# Antibody Fv variants against a bacterial DUF86 domain-containing protein

Target, a DUF86 domain-containing protein (residues unprefixed): MRPEARTYLWEAAEAAKLAYAFARERSLTEFSSDILVRSAVERQLGILGEALNRLRRIDPGVADRVPNLARIVGMRNLLAHEYGDIDTEIVWRAATTDMTALISVLGAMLGEP

Starting Fv (heavy chain H:, light chain L:, each numbered sequentially): VH: QVQLQESGPGLVKPSQTLSLTCSFSGFSLSIRFVTVGWIRQPSGKGLEWLAYIRGSGITAYNPSLKSRLTISKDTSKNQVSLKITSVTAADTAVYFCARDQLGIFYYWGQGTLVTVSS VL: DIQMTQSTSSLSASVGDRVTITCRASQRIDLFVAWYQQKPGKAVKLLIYYAENLQSGVPSRFSGSGSGTDYTLTISSLQQEDFATYFCQQDLRIPYTFGQGTKLEIK

Predicted starting complex, target first:
């Protein structure tokens, strides 16, 4: 694996873990009412999508191993362009239920020699 | 292949500073996110995480040891060092270094026994 | 700090047995659990990461499961080389913490 690709995988893994960690300790109701936590989660989702977008550009073979990469990159684009009109539940699901498979795959890839 | 090897003094007297070195191969701390951590195991007891250092220089410490720990690196030598000040018998343990990826320890050294005794 | 508890300190079993080792966290940690194998004189070996993912080179008879606070490591058909001490660990936040270990002994 190229050093640049491993860097983007690490950035993606850190952002994914942080987004999940921030969101998982709150119910959807608590998440929806907490602008600080929502802002933190949205920032991490943006970082995640950008890292995976850069990975896809420099190493498509490695990027092909990341599940739902296009959807995750698309979430970053939505967060950048929707001007605060994104459904809080969609952000919550992306950071919780939808994130677990990604975290597992990124961990496997980073654990390789 | 990734390999790590600990070295230490074997025996240290109480109140002195314990110094440990981890020498490794198969990866480099020139890469900013690459992380090496230290874990210890007192005889017949569980494992205790002590500290990590990243290639970027970012460090973290187990707060239970209240700043007695110092972790450092020498990137050109592929080495990480740990110092523990003011040691007591409670610091007697096997000390391991390991390659750390966001809290998962993928590769471990064999461990080195350090005994704190007068 | 998150405490990890392995309530069983030792288990006796025979080759071919199905073995389950349990681990409980003091608070919800979801997928952030790893399992390690320790044999005397050998480097510690990662078996399972993120609760259920098998590390490369680990035999498929090992599996992990659980959620929330309760986690298990299962060995589906025990082999001679599996007699060792097993530790769970949370990797959600520092300080990273380990269970006390479960020693698996030959019956």
């Amino acid at each position: 694996m190229r050093p640049e690709a491993r860097t983007y995988l690490w950035e993606a893994a850190e952002a994914a873990k942080l987004a999940y960690a921030f969101a998982r300790e709150r119910s959807l109701t608590e998440f929806s009412s907490d602008i600080l936590v929502r802002s933190a989660v949205e920032r991490q989702l943006g970082i995640l999508g950008e890292a995976l977008n850069r990975l896809r550009r420099i190493d498509p073979g490695v990027a092909d191993r990341v599940p739902n990469l296009a959807r995750i990159v698309g979430m970053r684009n939505l967060l950048a362009h929707e001007y605060g009109d994104i459904d809080t539940e969609i952000v919550w699901r992306a950071a919780t239920t939808d994130m677990t498979a990604l975290i597992s795959v990124l961990g496997a890839m980073l654990g390789e020699p | 292949q990734v390999q790590l090897q600990e070295s230490g003094p074997g025996l240290v007297k109480p109140s002195q500073t314990l110094s440990l070195t981890c020498s490794f191969s198969g990866f480099s701390l020139s890469i900013r996110f690459v992380t090496v951590g230290w874990i210890r195991q007192p005889s017949g007891k569980g494992l205790e995480w002590l500290a990590y250092i990243r290639g970027s220089g970012i460090t973290a410490y187990n707060p239970s040891l209240k700043s007695r720990l110092t972790i450092s690196k020498d990137t050109s030598k592929n080495q990480v060092s740990l110092k523990i000040t003011s040691v007591t018998a409670a610091d007697t343990a096997v000390y391991f270094c390991a390659r750390d990826q966001l809290g998962i320890f993928y590769y471990w050294g064999q461990g080195t026994l350090v005994t704190v005794s007068s | 700090d998150i405490q990890m508890t392995q309530s069983t300190s030792s288990l006796s079993a025979s080759v071919g047995d199905r073995v389950t080792i349990t681990c409980r966290a003091s608070q919800r940690i979801d997928l952030f659990v790893a399992w390690y194998q320790q044999k005397p004189g050998k480097a510690v070996k990662l078996l399972i990461y993120y609760a259920e993912n098998l590390q490369s080179g680990v035999p498929s008879r090992f599996s992990g499961s659980g959620s929330g606070t309760d986690y298990t490591l299962t060995i589906s058909s025990l082999q001679q080389e599996d007699f060792a001490t097993y530790f769970c660990q949370q990797d959600l936040r520092i300080p990273y913490t380990f269970g006390q270990g479960t020693k698996l002994e030959i019956k």

Every structure and binding outcome here is computed, not measured.

## CDR-L1 and the heavy-chain loops

Does L:R28D reduce the binder's affinity for the target?

Prediction: Yes, affinity seems to decrease. The substitution reverses a charge in CDR-L1, replacing a long arginine with a short aspartate. Neither this candidate nor the starting Fv can be placed reliably on the target, so no contact explains the drop. The starting Fv remains the current lead.

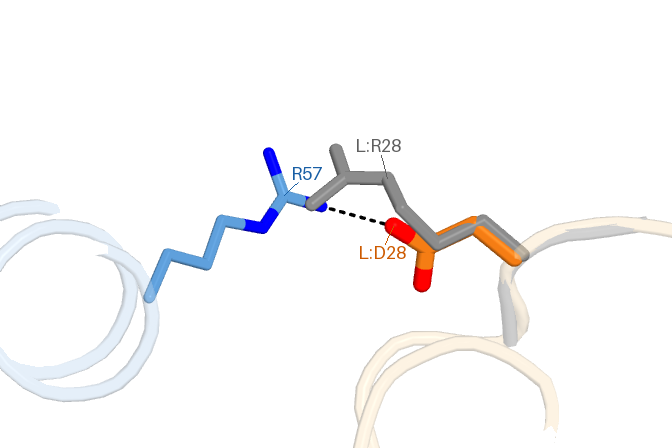
L:R28D near target R57, with the old binder laid onto the new pose, the old side chain gray, the new one orange and the target blue. The close-ups each come from a single predicted structure, whose polar contacts are dashed; a bond that most other predictions lack is treated as absent in the text.

Is H:L102E positive, negative or null for affinity?

Prediction: Negative, most likely. A hydrophobic leucine in CDR-H3 becomes a charged glutamate, which is generally harder to bury. That may be the cost, but the binding geometry is uncertain with either residue. The leucine stays.

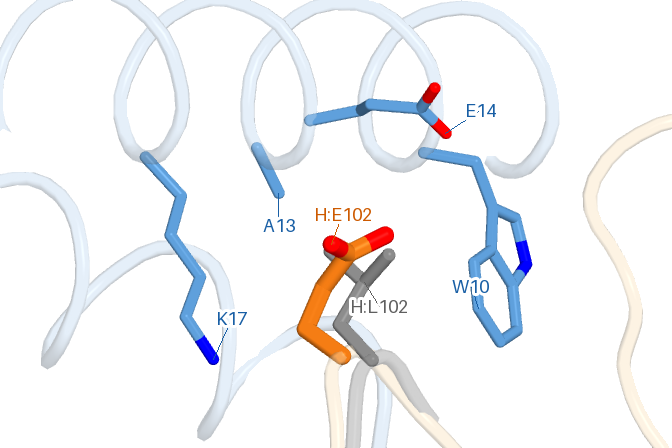
H:L102E beside target W10, A13, E14 and K17.

Does L:R28S cost anything in binding to the target?

Prediction: Yes, some binding is lost. Again there are no trustworthy contacts to compare. Since neutral serine and acidic aspartate both fall below arginine, losing its length or positive charge may be the shared problem. The current lead is unchanged.

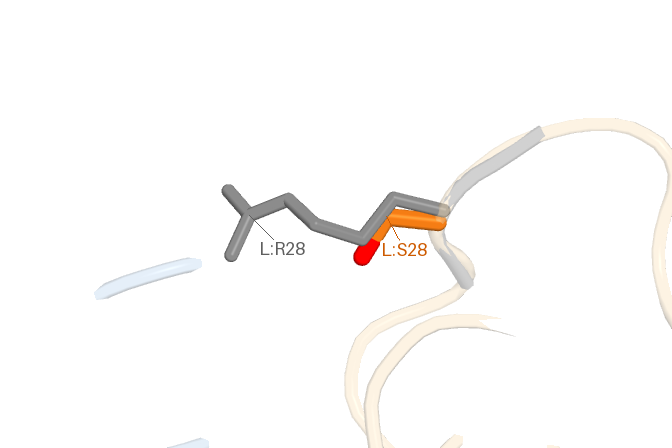
L:R28S, with the old binder laid onto the new pose and no target residue close enough to draw.

Does H:R54Y weaken the binder's hold on the target?

Prediction: Yes, affinity appears to fall. CDR-H2 trades a flexible, positive side chain for a neutral aromatic one. Neither version settles into a clear position on the target, which leaves the cause open. H:R54 is kept.

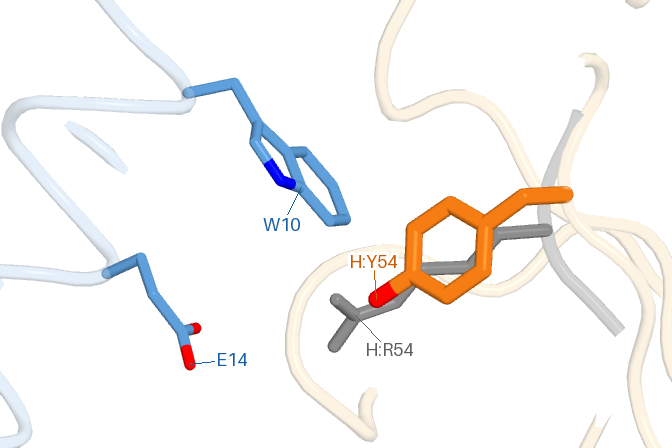
H:R54Y with target W10 and E14.

How does L:R28L + L:F32V rate for affinity: positive, negative or null?

Prediction: Negative, most likely. CDR-L1 gives up a charge and an aromatic ring for two aliphatic side chains. The docking is uncertain before and after, and the two effects cannot be separated. Neither substitution is carried forward.

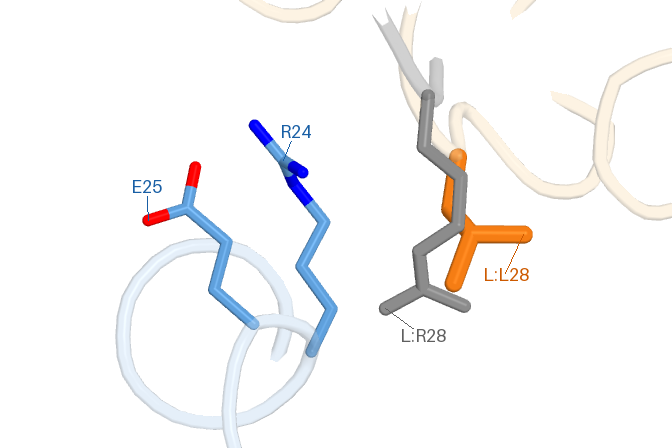
L:R28L, one of the pair, near target R24 and E25.

Does H:F33Y cost any binding?

Prediction: No, it gains a great deal. The Fv now takes up a well-defined position, with H:Y33 in CDR-H1 resting against R6, T7 and W10 on a target helix. An aromatic ring suits the flat faces of tryptophan and arginine. Tyrosine adds only a hydroxyl, which may fit these partly polar surroundings better, although no hydrogen bond to the target appears to account for the gain. This candidate becomes the current lead.

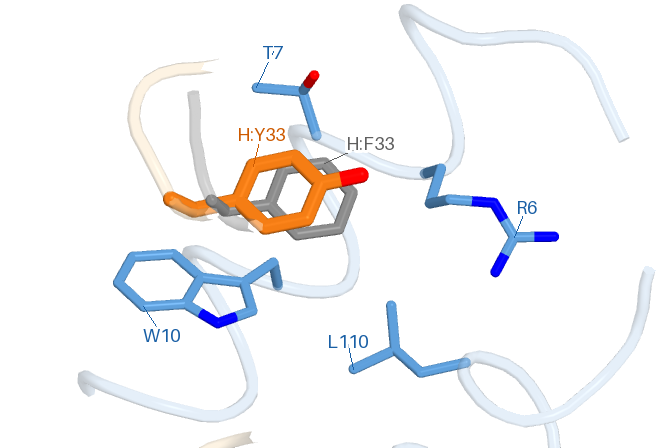
H:F33Y among target R6, T7, W10 and L110.

Does L:D30E + L:F32I reduce affinity for the target?

Prediction: Yes, affinity seems to decrease sharply. In the current lead, L:D30 forms a salt bridge with target R24 and both touches and hydrogen-bonds to Y20, while L:F32 lies against K17, Y20 and I103. The candidate has no dependable binding mode. The longer glutamate may misplace the charge, or isoleucine may fail to cover the surface that the ring does. Both substitutions are dropped.

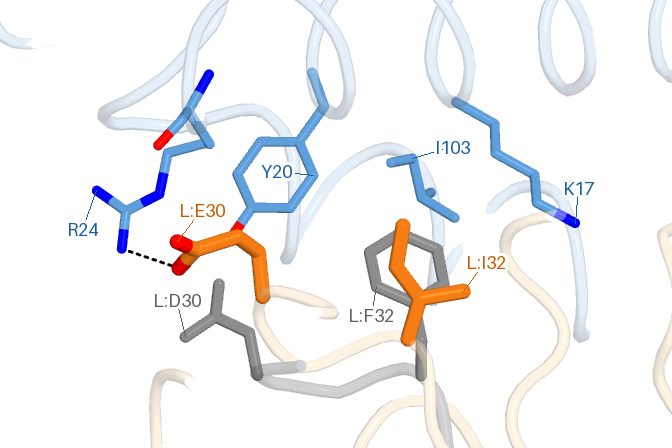
L:D30E + L:F32I with target K17, Y20, R24 and I103.

Is H:Y33F + H:I58R positive, negative or null for affinity?

Prediction: Strongly negative, most likely. The pair removes the tyrosine that meets target R6, T7 and W10, and the Fv's placement becomes uncertain again. H:I58, in CDR-H2, has no consistent target contact to lose. Given the effect of H:F33Y alone, its reversal could explain the fall, while the arginine's share is unknown. The current lead stands.

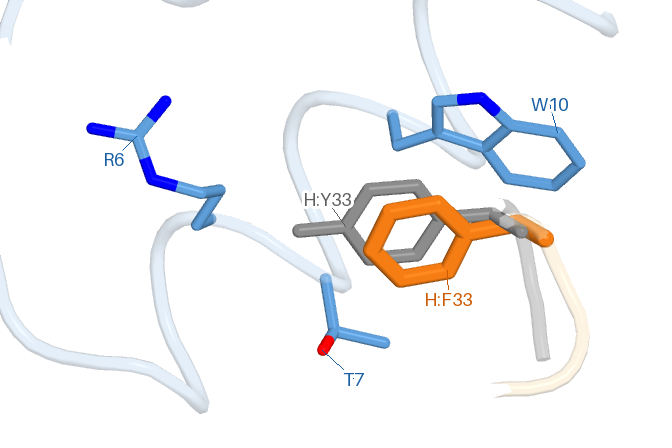
H:Y33F, one of the pair, beside target R6, T7 and W10.

## The light-chain loops

Does L:D91Y cost anything in binding?

Prediction: Yes, much of the binding is lost. L:D91 in CDR-L3 hydrogen-bonds to target K17 through its backbone, and with tyrosine there the complex is no longer well defined. A backbone bond could in principle survive a new side chain, so the ring may crowd the site, or the negative charge near the lysine may matter. The aspartate stays.

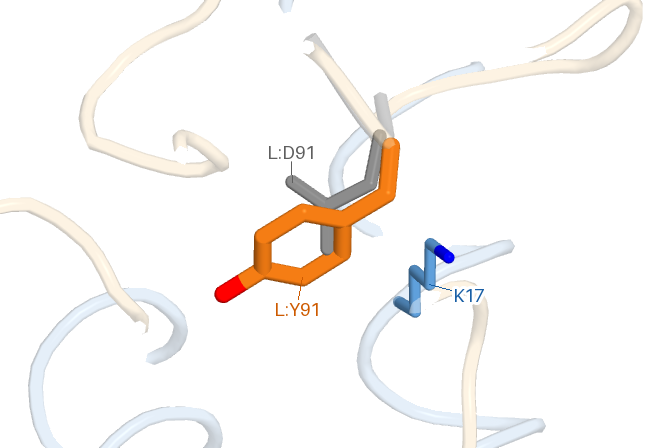
L:D91Y next to target K17.

Does L:Y50F lower the binder's affinity?

Prediction: Yes, affinity seems to drop steeply. L:Y50 in CDR-L2 sits against target I103 and G107, where glycine leaves room for a ring to approach the helix. Phenylalanine keeps that ring, yet the candidate cannot be docked with confidence. The hydroxyl appears important, though the contacts do not show why. The tyrosine is retained.

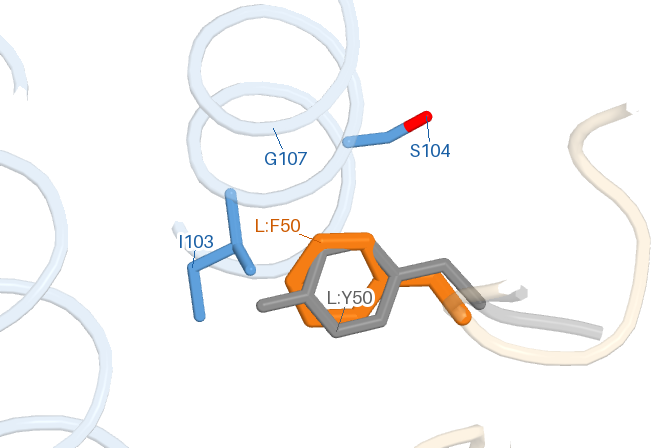
L:Y50F with target I103, S104 and G107.

How does L:L31A rate for affinity: positive, negative or null?

Prediction: Negative, most likely. This CDR-L1 leucine covers target T100, I103 and S104, whereas alanine makes no lasting contact. Elsewhere, L:Y50 picks up S104, L:D91 gains a salt bridge with K17, and L:L92 exchanges contact with A21 for Y20. These adjustments apparently do not repay the lost hydrophobic packing, and the current lead keeps its leucine.

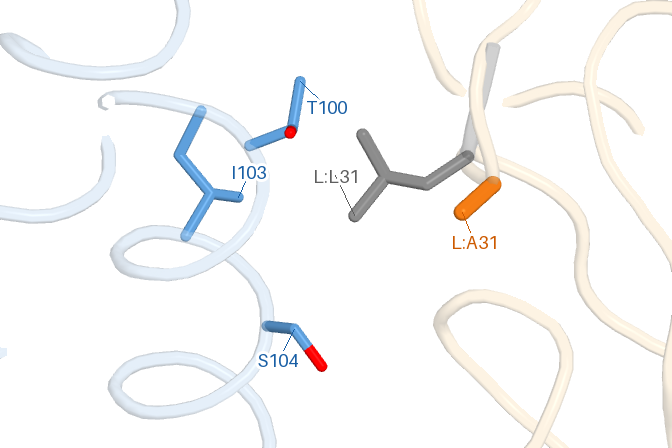
L:L31A facing target T100, I103 and S104.

Does L:N53R come at a cost in binding?

Prediction: No, it gains binding. The CDR-L2 asparagine offers only a hydrogen bond to target S104. Arginine keeps such a bond, adds one to the backbone of S104, and lies along S104 and A108, while L:Y50 also comes into contact with S104. Greater reach seems to be the advantage, as no salt bridge is involved. L:N53R joins H:F33Y in the current lead.

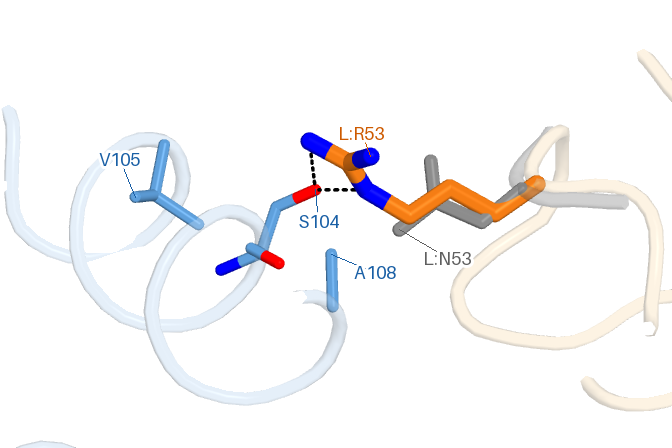
L:N53R alongside target S104, V105 and A108.

## CDR-H2, CDR-L3 and the first loop of each chain

Does H:R54K reduce the binder's affinity for the target?

Prediction: Yes, affinity seems to decrease greatly. H:R54 both leans on target W10 and forms a salt bridge with E14. Lysine preserves the salt bridge but loses the tryptophan, and a new contact between L:L92 and target Y20 does not compensate. Charge alone therefore seems insufficient, probably because arginine's flat guanidinium group suits the indole ring. The arginine stays.

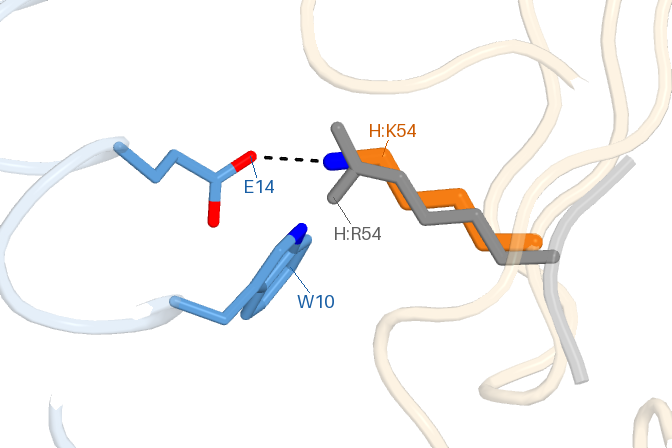
H:R54K beside target W10 and E14.

Is L:R28H + L:L92Y positive, negative or null for affinity?

Prediction: Strongly negative, most likely. In the current lead, L:R28 hydrogen-bonds to target Y20 and, despite their like charges, rests against R24, with hydrogen bonds involving the backbone of each. L:L92 contacts A21 and R24. The candidate loses a reliable placement. Histidine may be too short or tyrosine too bulky beside A21, but neither can be singled out, and neither is kept.

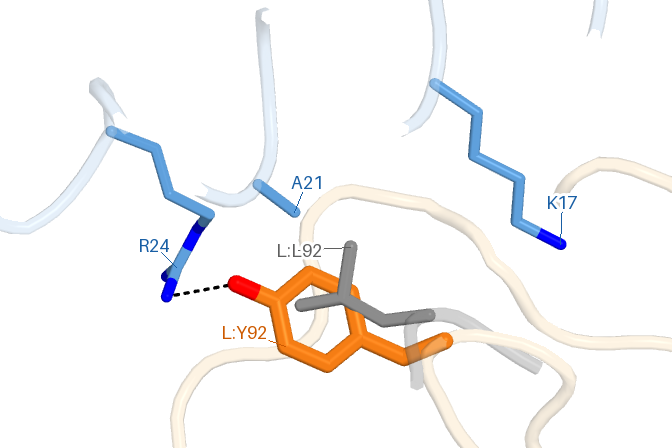
L:L92Y, one of the pair, near target K17, A21 and R24.

Does L:I29W + L:R93Y cost anything in binding to the target?

Prediction: No, binding improves. L:I29 only grazes target R24, whereas the broader tryptophan packs against it. L:R93 forms a salt bridge with E25 but also holds a positive charge close to R24. Tyrosine gives up that bridge, hydrogen-bonds to R24 and touches A21.

Nearby, L:L92 gains contact with K17 and Y20, and L:L31 with I103. The charge of L:R28 no longer crowds R24, though L:D30 loses its salt bridge to that residue. Less repulsion and more packing around R24 plausibly explain the gain, which belongs to the pair as a whole. Both substitutions enter the current lead.

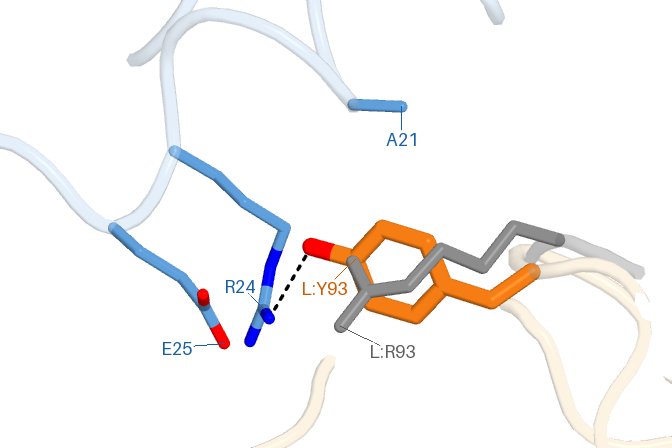
L:R93Y, one of the pair, with target A21, R24 and E25.

Does H:Y33I + L:D91R reduce affinity?

Prediction: Yes, affinity seems to fall a long way. Isoleucine removes the ring that meets target R6, T7 and W10, while arginine puts a positive charge where the backbone of L:D91 bonds to K17. No convincing complex remains. Both positions are sensitive in earlier candidates, so either substitution could be responsible. The current lead is unchanged.

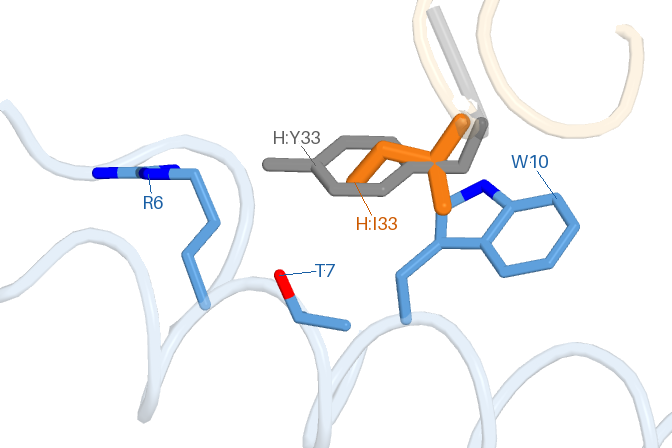
H:Y33I near target R6, T7 and W10, with the candidate laid onto the earlier design's pose.

## The whole interface

The best design overall carries H:F33Y + L:I29W + L:N53R + L:R93Y. It has a confidently modelled interface and is predicted to bind far better than the starting Fv.

Its sequence: VH: QVQLQESGPGLVKPSQTLSLTCSFSGFSLSIRYVTVGWIRQPSGKGLEWLAYIRGSGITAYNPSLKSRLTISKDTSKNQVSLKITSVTAADTAVYFCARDQLGIFYYWGQGTLVTVSS VL: DIQMTQSTSSLSASVGDRVTITCRASQRWDLFVAWYQQKPGKAVKLLIYYAERLQSGVPSRFSGSGSGTDYTLTISSLQQEDFATYFCQQDLYIPYTFGQGTKLEIK

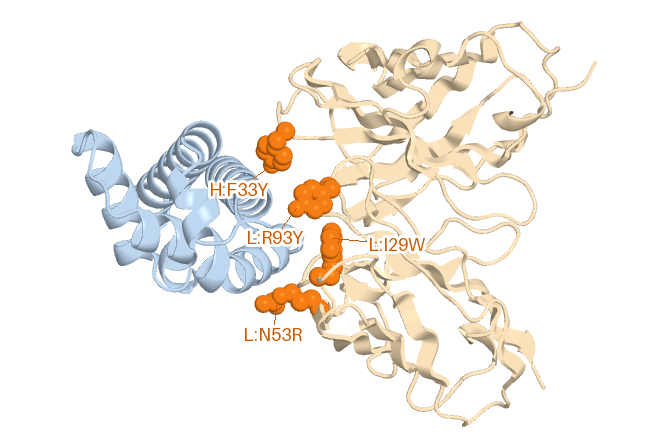
The whole final complex, with the target pale blue, the binder pale orange and the side chains that differ from the start as orange spheres.

What does this target want from a binder?

Along the helical face from target R6 to K17, the predictions favor tyrosine at H:33, against R6, T7 and W10, and arginine at H:54, which engages both W10 and E14. They prefer leucine to glutamate at H:102, where it covers W10, A13 and E14.

From target K17 to E25, they favor aromatic and hydrophobic side chains supported by hydrogen bonds. L:F32 and L:L92 supply packing, and the pair L:W29 and L:Y93 meets R24. L:Q27 bonds to R24 and E25, while L:R28 and L:D91 bond through their backbones and tolerate none of the replacements tried.

From target T100 to A108, they favor side chains with enough reach to meet the helix: leucine at L:31, tyrosine at L:50 and arginine at L:53, flanked by L:D30 on T100 and the framework residue L:Y49 on A108.

The predictions argue against shortening L:L31, reversing the charge of L:R28 or putting a bulky residue in place of L:D91. They also warn against assuming that similar residues are interchangeable: phenylalanine at H:33 or L:50 and lysine at H:54 each carry a large predicted cost.